# Designing a minibinder against FlbD

A glutamate stands out among nonpolar neighbours on one strand of FlbD, a flagellar protein from Bacilli, offering a negative charge in a largely hydrophobic site. The starting design is a 90-residue minibinder. All structures and binding outcomes here are computed predictions, not measurements.

Target sequence: MIHLTRMNGISFHLNAIMIEVIEATPDTVITLVSGRKYIVREHADEVIDQITRYYRSIGLVGNIASQVGGGHLE

Starting binder: SSSKVYVVFLGPDGRFFAVQKGVPPEDDDPETLRLKIKRFERIKKRLEKQLKKADDSEKNKKKKRDLKENIKVAKKMLKKLKAKLKEKEQ

Predicted structure:
Amino acid sequence: MIHLTRMNGISFHLNAIMIEVIEATPDTVITLVSGRKYIVREHADEVIDQITRYYRSIGLVGNIASQVGGGHLE
Amino acid sequence: SSSKVYVVFLGPDGRFFAVQKGVPPEDDDPETLRLKIKRFERIKKRLEKQLKKADDSEKNKKKKRDLKENIKVAKKMLKKLKAKLKEKEQ
């Protein structure tokens, strides 16, 4: 679970592996595989960082070459 | 124009999937769907391996619960992705 904040200030949790899309328009919009959307106060970089930390905590990854801000790994 | 960042999934070996630009992914193309399915299958296998490694001690109780929950979520996501792929291959 990662911890996020809606635009109205109410906090909530999402399962990180359900996240399909993160859009950085002026707002951060998260789309789940289910098609549900959330607009959150956190920047896309923080959302990615929380996902990375969660994956590490449950043993999904040992070392992560994280990329922030819409980059890609080669 | 608007820049869009898509973080698809974090693979078991620490790789992020590429960012899609331009179009929101309401309908992924079949190649993208196959990549997502392959990575979720690897995620599920790694979660199952971690679950088998975790003994029944009290210190592992929360970790085992989290692993079981994530395996269930990965199965649901695989079912959804495979259905999307089948629909697009008609």

The binder's first helix pairs K36 with that glutamate, target E20, and rests against target I17 and L60. Its second helix meets target N15, I17, M18, V33 and Y54. Substitutions always refer to the binder, and each variant is compared with its parent, the best design so far.

## K4R+V7L+V23H+E69R

On the binder's first strand, K4 grazes target E23 and V7 grazes E20 and V21. Loop residue V23 has no steady contact, while E69, on the second helix, brushes target M1 and N15. What is the likely effect of these substitutions?

Result: A predicted gain in binding, making this the parent. R4 forms a backbone hydrogen bond with target A24, H23 hydrogen-bonds to E23, and R69 rests on M1. L7 changes little, and binder L10 gains target L60. The added polar bonds may help, but no single substitution can take the credit.

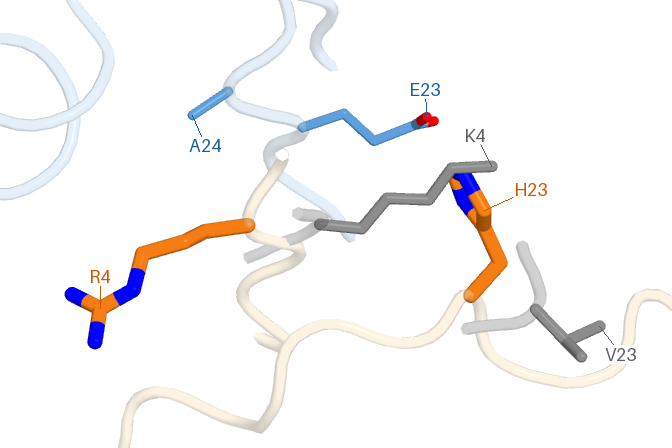
K4R and V23H near target E23 and A24, with old side chains gray, new ones orange and target residues blue. These views use one predicted model apiece and draw its polar contacts as dashes; a bond that most other predictions lack is treated as absent in the text.

## R4K+P24I

R4 pairs backbone to backbone with target A24, and loop residue P24 lies against target V21. How would this pair of substitutions change the interaction?

Result: It would weaken it, by prediction, and no reliable pose emerges. Lysine can make the same backbone bond, so the cause is unclear; losing proline's stiffness in the loop could contribute.

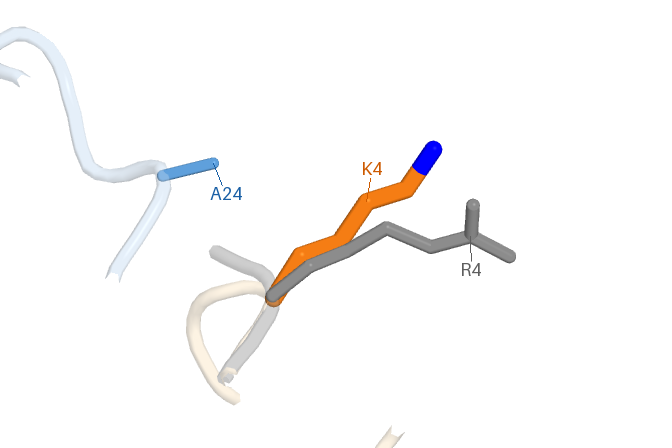
R4K beside target A24.

## K36R

K36, on the first helix, forms a salt bridge with target E20. Keep, cut, or indifferent?

Result: Keep; predicted binding improves, and this becomes the parent. R36 retains the bridge and also reaches target V33, while binder F40 gains target M18. Arginine's longer reach and flat guanidinium group probably suit a carboxylate with nonpolar surface nearby.

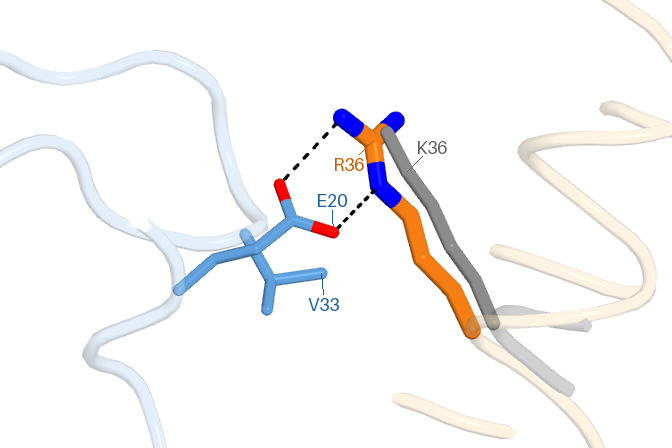
K36R with target E20 and V33.

## Y6F

Y6, on the first strand, makes a backbone hydrogen bond with target I22 and nestles against I22, A44 and I48. Does Y6F weaken or strengthen the association?

Result: It is predicted to do neither, so the parent stays. F6 loses A44 but keeps the other contacts, suggesting that the hydroxyl is dispensable.

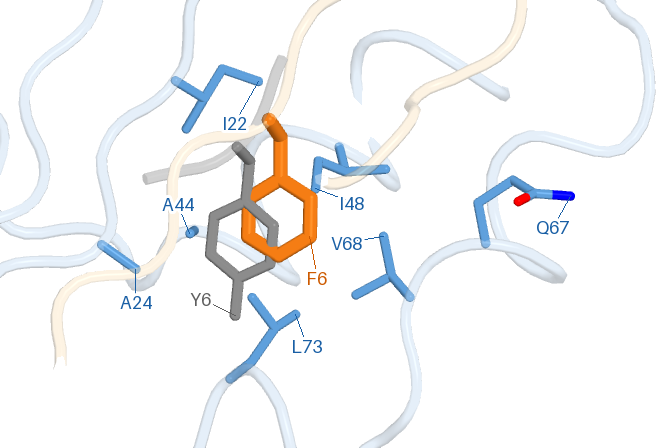
Y6F among target residues including I22, A44 and I48.

## N70R

N70, on the second helix, hydrogen-bonds to target N15 and Y54 and touches I17. Does N70R bind more tightly than the parent?

Result: No; predicted binding is far weaker, and the binder cannot be placed with confidence. A short amide can both donate and accept hydrogen bonds here, whereas arginine only donates and is probably too long.

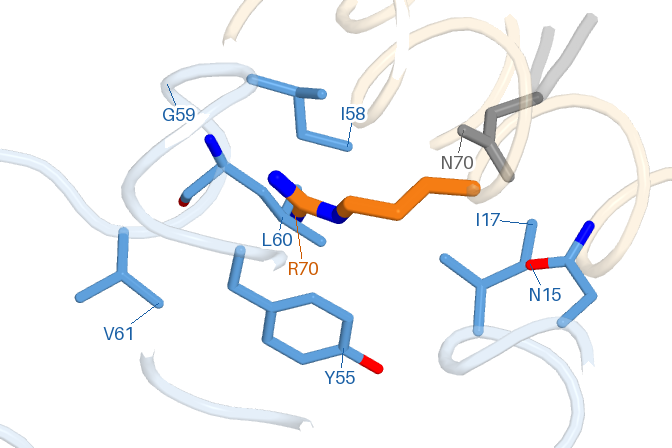
N70R laid onto the parent's pose, near target N15, I17 and I58.

## F40Q+L67G+N70V+V73T

F40, on the first helix, covers target I17, M18 and V33. On the second, L67 meets target I58, N70 bonds to N15 and Y54, and V73 touches I17 and M18. How would you characterise the outcome?

Result: Severely impaired binding is predicted, with no dependable pose. The substitutions remove nonpolar bulk, add polar groups to a greasy patch and delete the hydrogen-bonding amide. Glycine may also loosen the helix, and these effects cannot be separated.

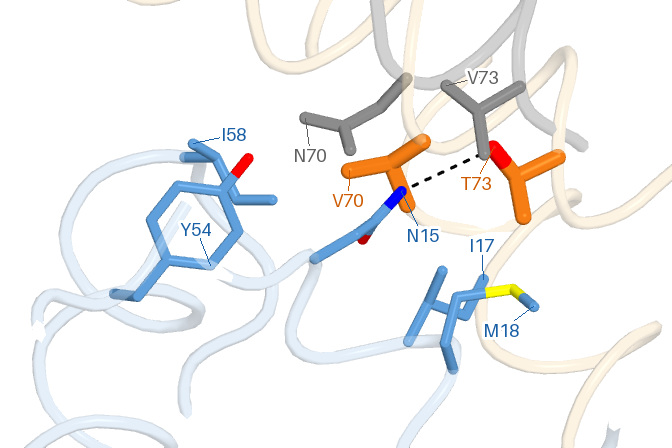
N70V and V73T near target N15, I17, M18 and Y54.

## S3H+R15K+K82R

S3, in the opening loop, touches target T25. R15, on the second strand, grazes target Q67, and K82, on the second helix, has no lasting contact. What is the likely effect?

Result: A gain in modelled binding, and all three carry forward. H3 keeps target T25, K15 settles against I64, and R82 remains uninvolved. These modest changes do not clearly explain the gain.

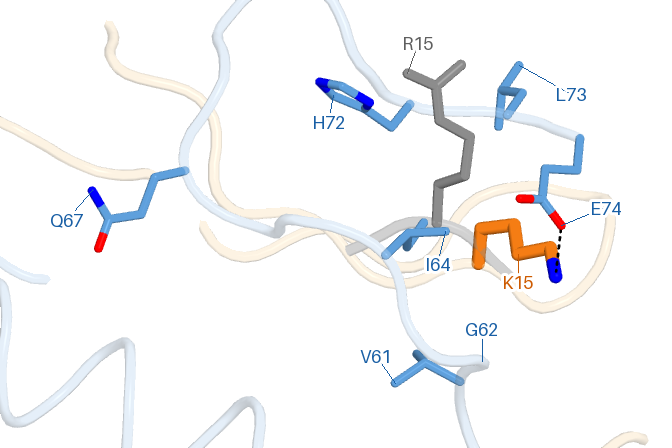
R15K near target I64 and Q67.

## H3S+F16H+R46L+K80A

H3 touches target T25, while F16, on the second strand, contacts I51, T52, Y55, V61 and S66. R46, on the first helix, leans on target L60, and K80 has no steady partner. How would these substitutions change the interaction?

Result: They are expected to weaken it, and the pose shifts. S3 and L46 keep their partners, but H16 retains only target V61. Binder L47 and Q50 lose target L60 and G59, although binder V8 and F17 gain contacts. Polar histidine may suit this mostly nonpolar surface poorly, but it is not tested alone.

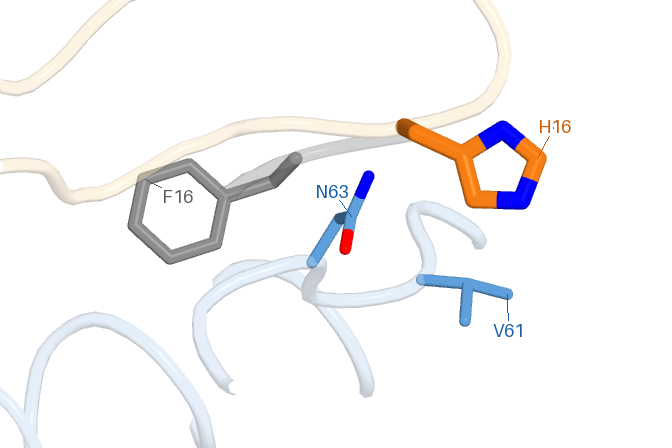
F16H near target V61 and N63, with the parent laid onto the variant's pose.

## R36K

R36 bridges to target E20 and lies against V33. Keep, cut, or indifferent?

Result: Cut; predicted binding worsens sharply. K36 still forms the salt bridge but misses target V33. Binder F16 also loses target S66, while R69 gains M1. With the earlier K36R, this suggests that positive charge alone is not enough and that arginine's shape matters.

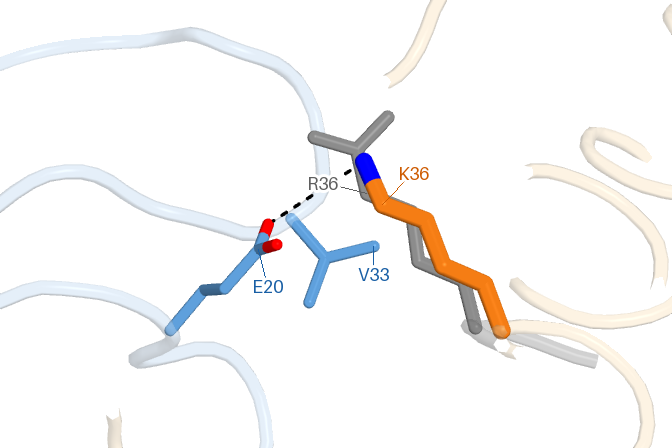
R36K with target E20 and V33.

## A18Y

A18, on the second strand, touches target I48. Does A18Y weaken or strengthen the association?

Result: Neither, as modelled, and the parent stays. Y18 meets target V68 instead, and binder F16 loses target I51. The large ring seems to trade contacts without adding to the fit.

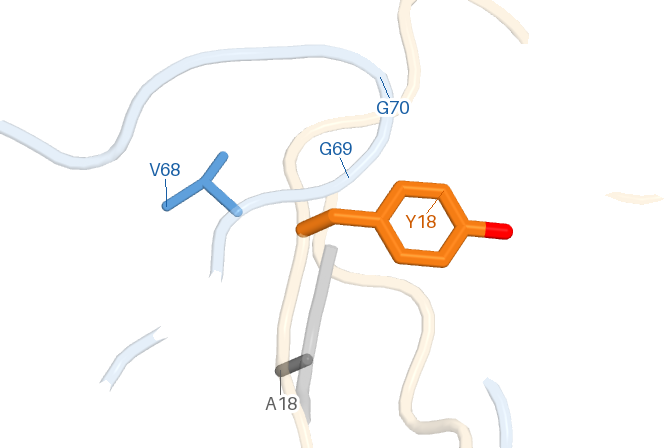
A18Y near target V68, G69 and G70, with the parent laid onto the variant's pose.

## R36P+R39K+A74Q

On the first helix, R36 engages target E20 and V33, and R39 hydrogen-bonds to the backbone of target I17 and I19. A74, on the second helix, makes no steady contact. Does this variant bind more tightly than the parent?

Result: No; binding is predicted to be much weaker, with no trustworthy pose. Proline removes the salt bridge and probably distorts the helix, while lysine may not reproduce R39's bonds. Their shares are unknown.

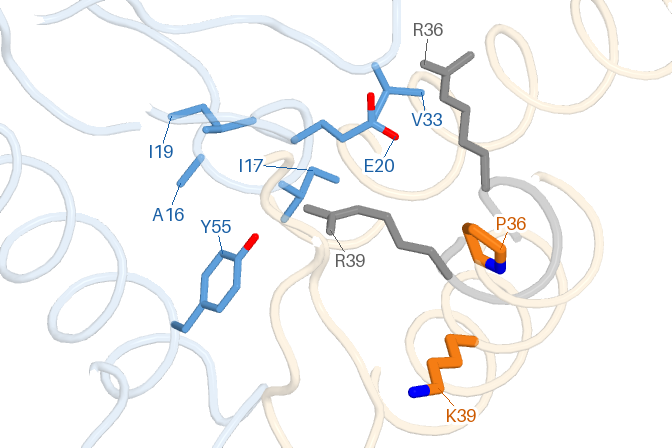
R36P and R39K laid onto the parent's pose, near target I17, I19, E20 and V33.

## K15W+A18L+P25D+V73L

K15 touches target I64, A18 touches I48, loop residue P25 rests on V21, and V73 meets I17 and M18. How would you characterise the outcome?

Result: Strongly impaired binding is predicted. W15 finds target Y55 and L60, and L73 adds N15, but L18 only grazes G71 and D25 loses its hold. Binder L10 and I43 lose target L60, and L47 loses I58. Tryptophan may displace existing packing, and aspartate brings negative charge towards an acidic strand, though neither is isolated.

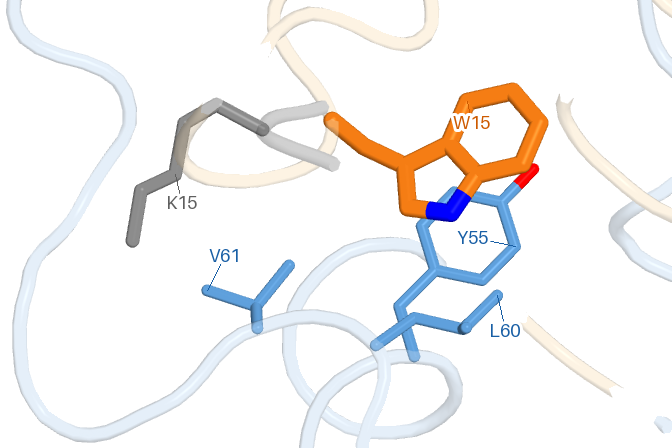
K15W near target Y55, L60 and V61, with the parent laid onto the variant's pose.

## S2N+F16L

S2, in the opening loop, brushes target A24. F16 spans target I51, T52, Y55, V61 and S66. What is the likely effect of this pair?

Result: A predicted gain, giving a new parent. N2 still only brushes A24, and L16 keeps just T52 and Y55. Binder R39 gains a hydrogen bond to target Y55 and P24 meets E23, while V8 loses I22 and R36 loses V33. A smaller, still nonpolar residue at 16 may let its neighbours settle, although S2N could contribute.

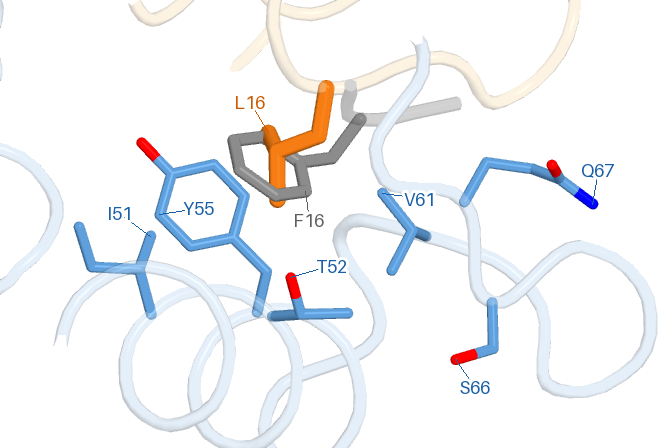
F16L among target I51, T52, Y55, V61 and S66.

## Y6F+V8I+I43L+K76R

Y6 pairs with target I22's backbone and touches I22 and I48. Along the same strand, V8 pairs with E20's backbone and touches I19 and E20. I43, on the first helix, meets target I17 and L60, while K76 has no steady partner. How would these substitutions change the interaction?

Result: They would strengthen it, by prediction, and all four carry forward. Both backbone bonds survive. I8 now lies against target E20 and I22, F6 loses its packing, L43 keeps only I17, and R76 stays free. Binder R4, A18 and P25 gain contacts as F17 and P24 lose some. Isoleucine may fill the strand junction better, but the gain belongs to the set; Y6F alone was neutral in an earlier parent.

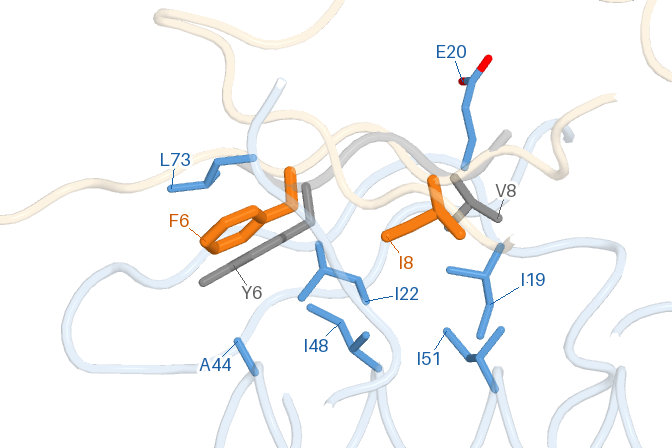
Y6F and V8I near target I19, E20, I22 and I48.

## P24H+R36F+Q50R

P24 grazes target E23, and R36 engages E20 and V33. Q50, on the first helix, hydrogen-bonds to target G59's backbone and touches G59 and L60. Keep, cut, or indifferent?

Result: Cut; predicted binding falls steeply and the pose is unresolved. Phenylalanine cannot form the salt bridge, a plausible cause, though the other substitutions may add to the damage.

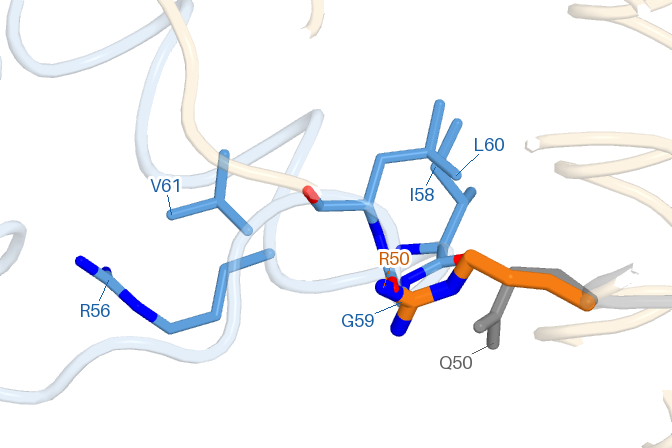
Q50R laid onto the parent's pose, near target G59 and L60.

## V5T+L10K+K15R

On the first strand, V5 touches target E23 and L10 lies against Y55 and L60. K15 now only brushes target S66. Does this variant weaken or strengthen the association?

Result: It greatly weakens the modelled association. The pose shifts, and none of the new residues holds a steady contact. Binder H3 loses its hydrogen bond to target E23, and L16 loses I51. Putting a charge at the nonpolar position 10 is a reasonable but unproven suspect.

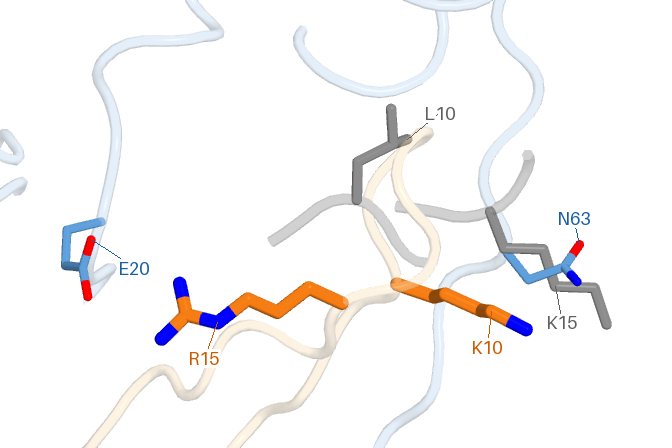
L10K and K15R with target E20 and N63, the parent laid onto the variant's pose.

## L10I+R46A+E89L

L10 contacts target Y55 and L60, R46 now just grazes L60, and E89, near the binder's end, has no steady partner. Does this variant bind more tightly than the parent?

Result: No, predicted binding is essentially unchanged, so the parent stays. I10 keeps target Y55, A46 still grazes L60, and L89 stays free. Binder F6 and L7 gain contacts while A18, V73 and M77 lose some. Position 10 appears to tolerate a similar nonpolar side chain.

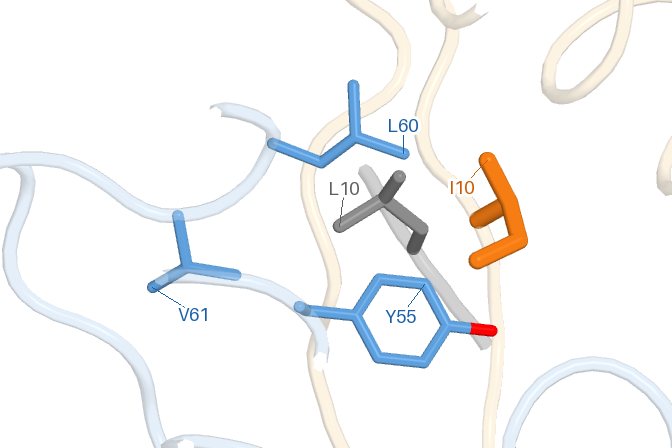
L10I near target Y55, L60 and V61.

## R4K+Q20E+L43Y+K63H

R4 bonds to and rests on target A24, and Q20, on the second strand, grazes L73. L43 touches target I17, and K63, on the second helix, touches I58. How would you characterise the outcome?

Result: Predicted binding is badly impaired, with no credible pose. Tyrosine may crowd target I17. R4K again appears in a setback, but it is never tested alone.

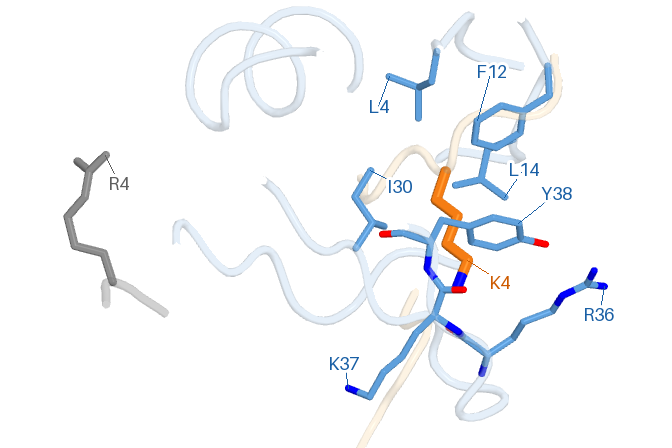
R4K laid onto the parent's pose, near target residues including I30, R36, K37 and Y38.

## What FlbD wants from a binder

The best design is the Y6F+V8I+I43L+K76R variant, with everything it inherits. It is predicted to bind far better than the start, through a confidently modelled interface.

Final binder: SNHRVFLIFLGPDGKLFAVQKGHPPEDDDPETLRLRIKRFERLKKRLEKQLKKADDSEKNKKKKRDLKRNIKVAKRMLKKLRAKLKEKEQ

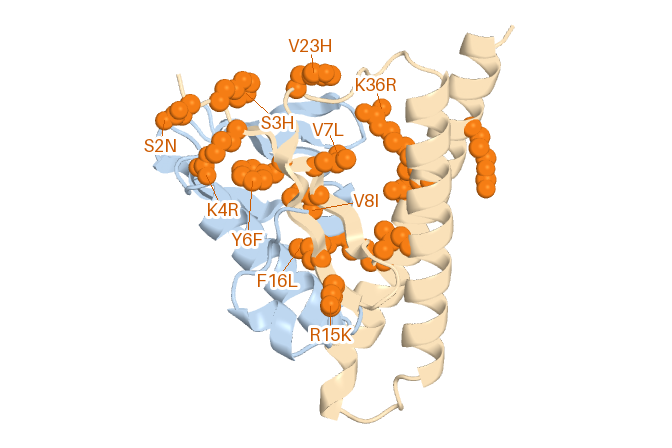
The final complex, with the target pale blue, the binder pale orange and side chains that differ from the start as orange spheres.

The predictions favor a binder strand paired with the target's strand: R4, F6 and I8 make backbone hydrogen bonds with target A24, I22 and E20, and H3 adds a bond to E23. The clearest side-chain preferences, each tested alone, are arginine over lysine at binder position 36, facing target E20, and asparagine over arginine at 70, facing N15 and Y54.

Around these, the favored designs use nonpolar packing. Binder F40, L43, V73 and M77 cover target I17, M18 and V33; L10 and L16 meet Y55; and L47 and L67 meet L60 and I58. Binder Q50 adds a hydrogen bond to target G59. Either tyrosine or phenylalanine serves at position 6, and extra bulk at 18 brings no predicted benefit.

The predictions argue against replacing R36 or N70 and, less directly, against polar residues at binder positions 10, 16, 40 and 73 or a bulky ring at 43. Added negative charge near the target's acidic strand also looks risky, especially as binder D27 already lies close to target E20.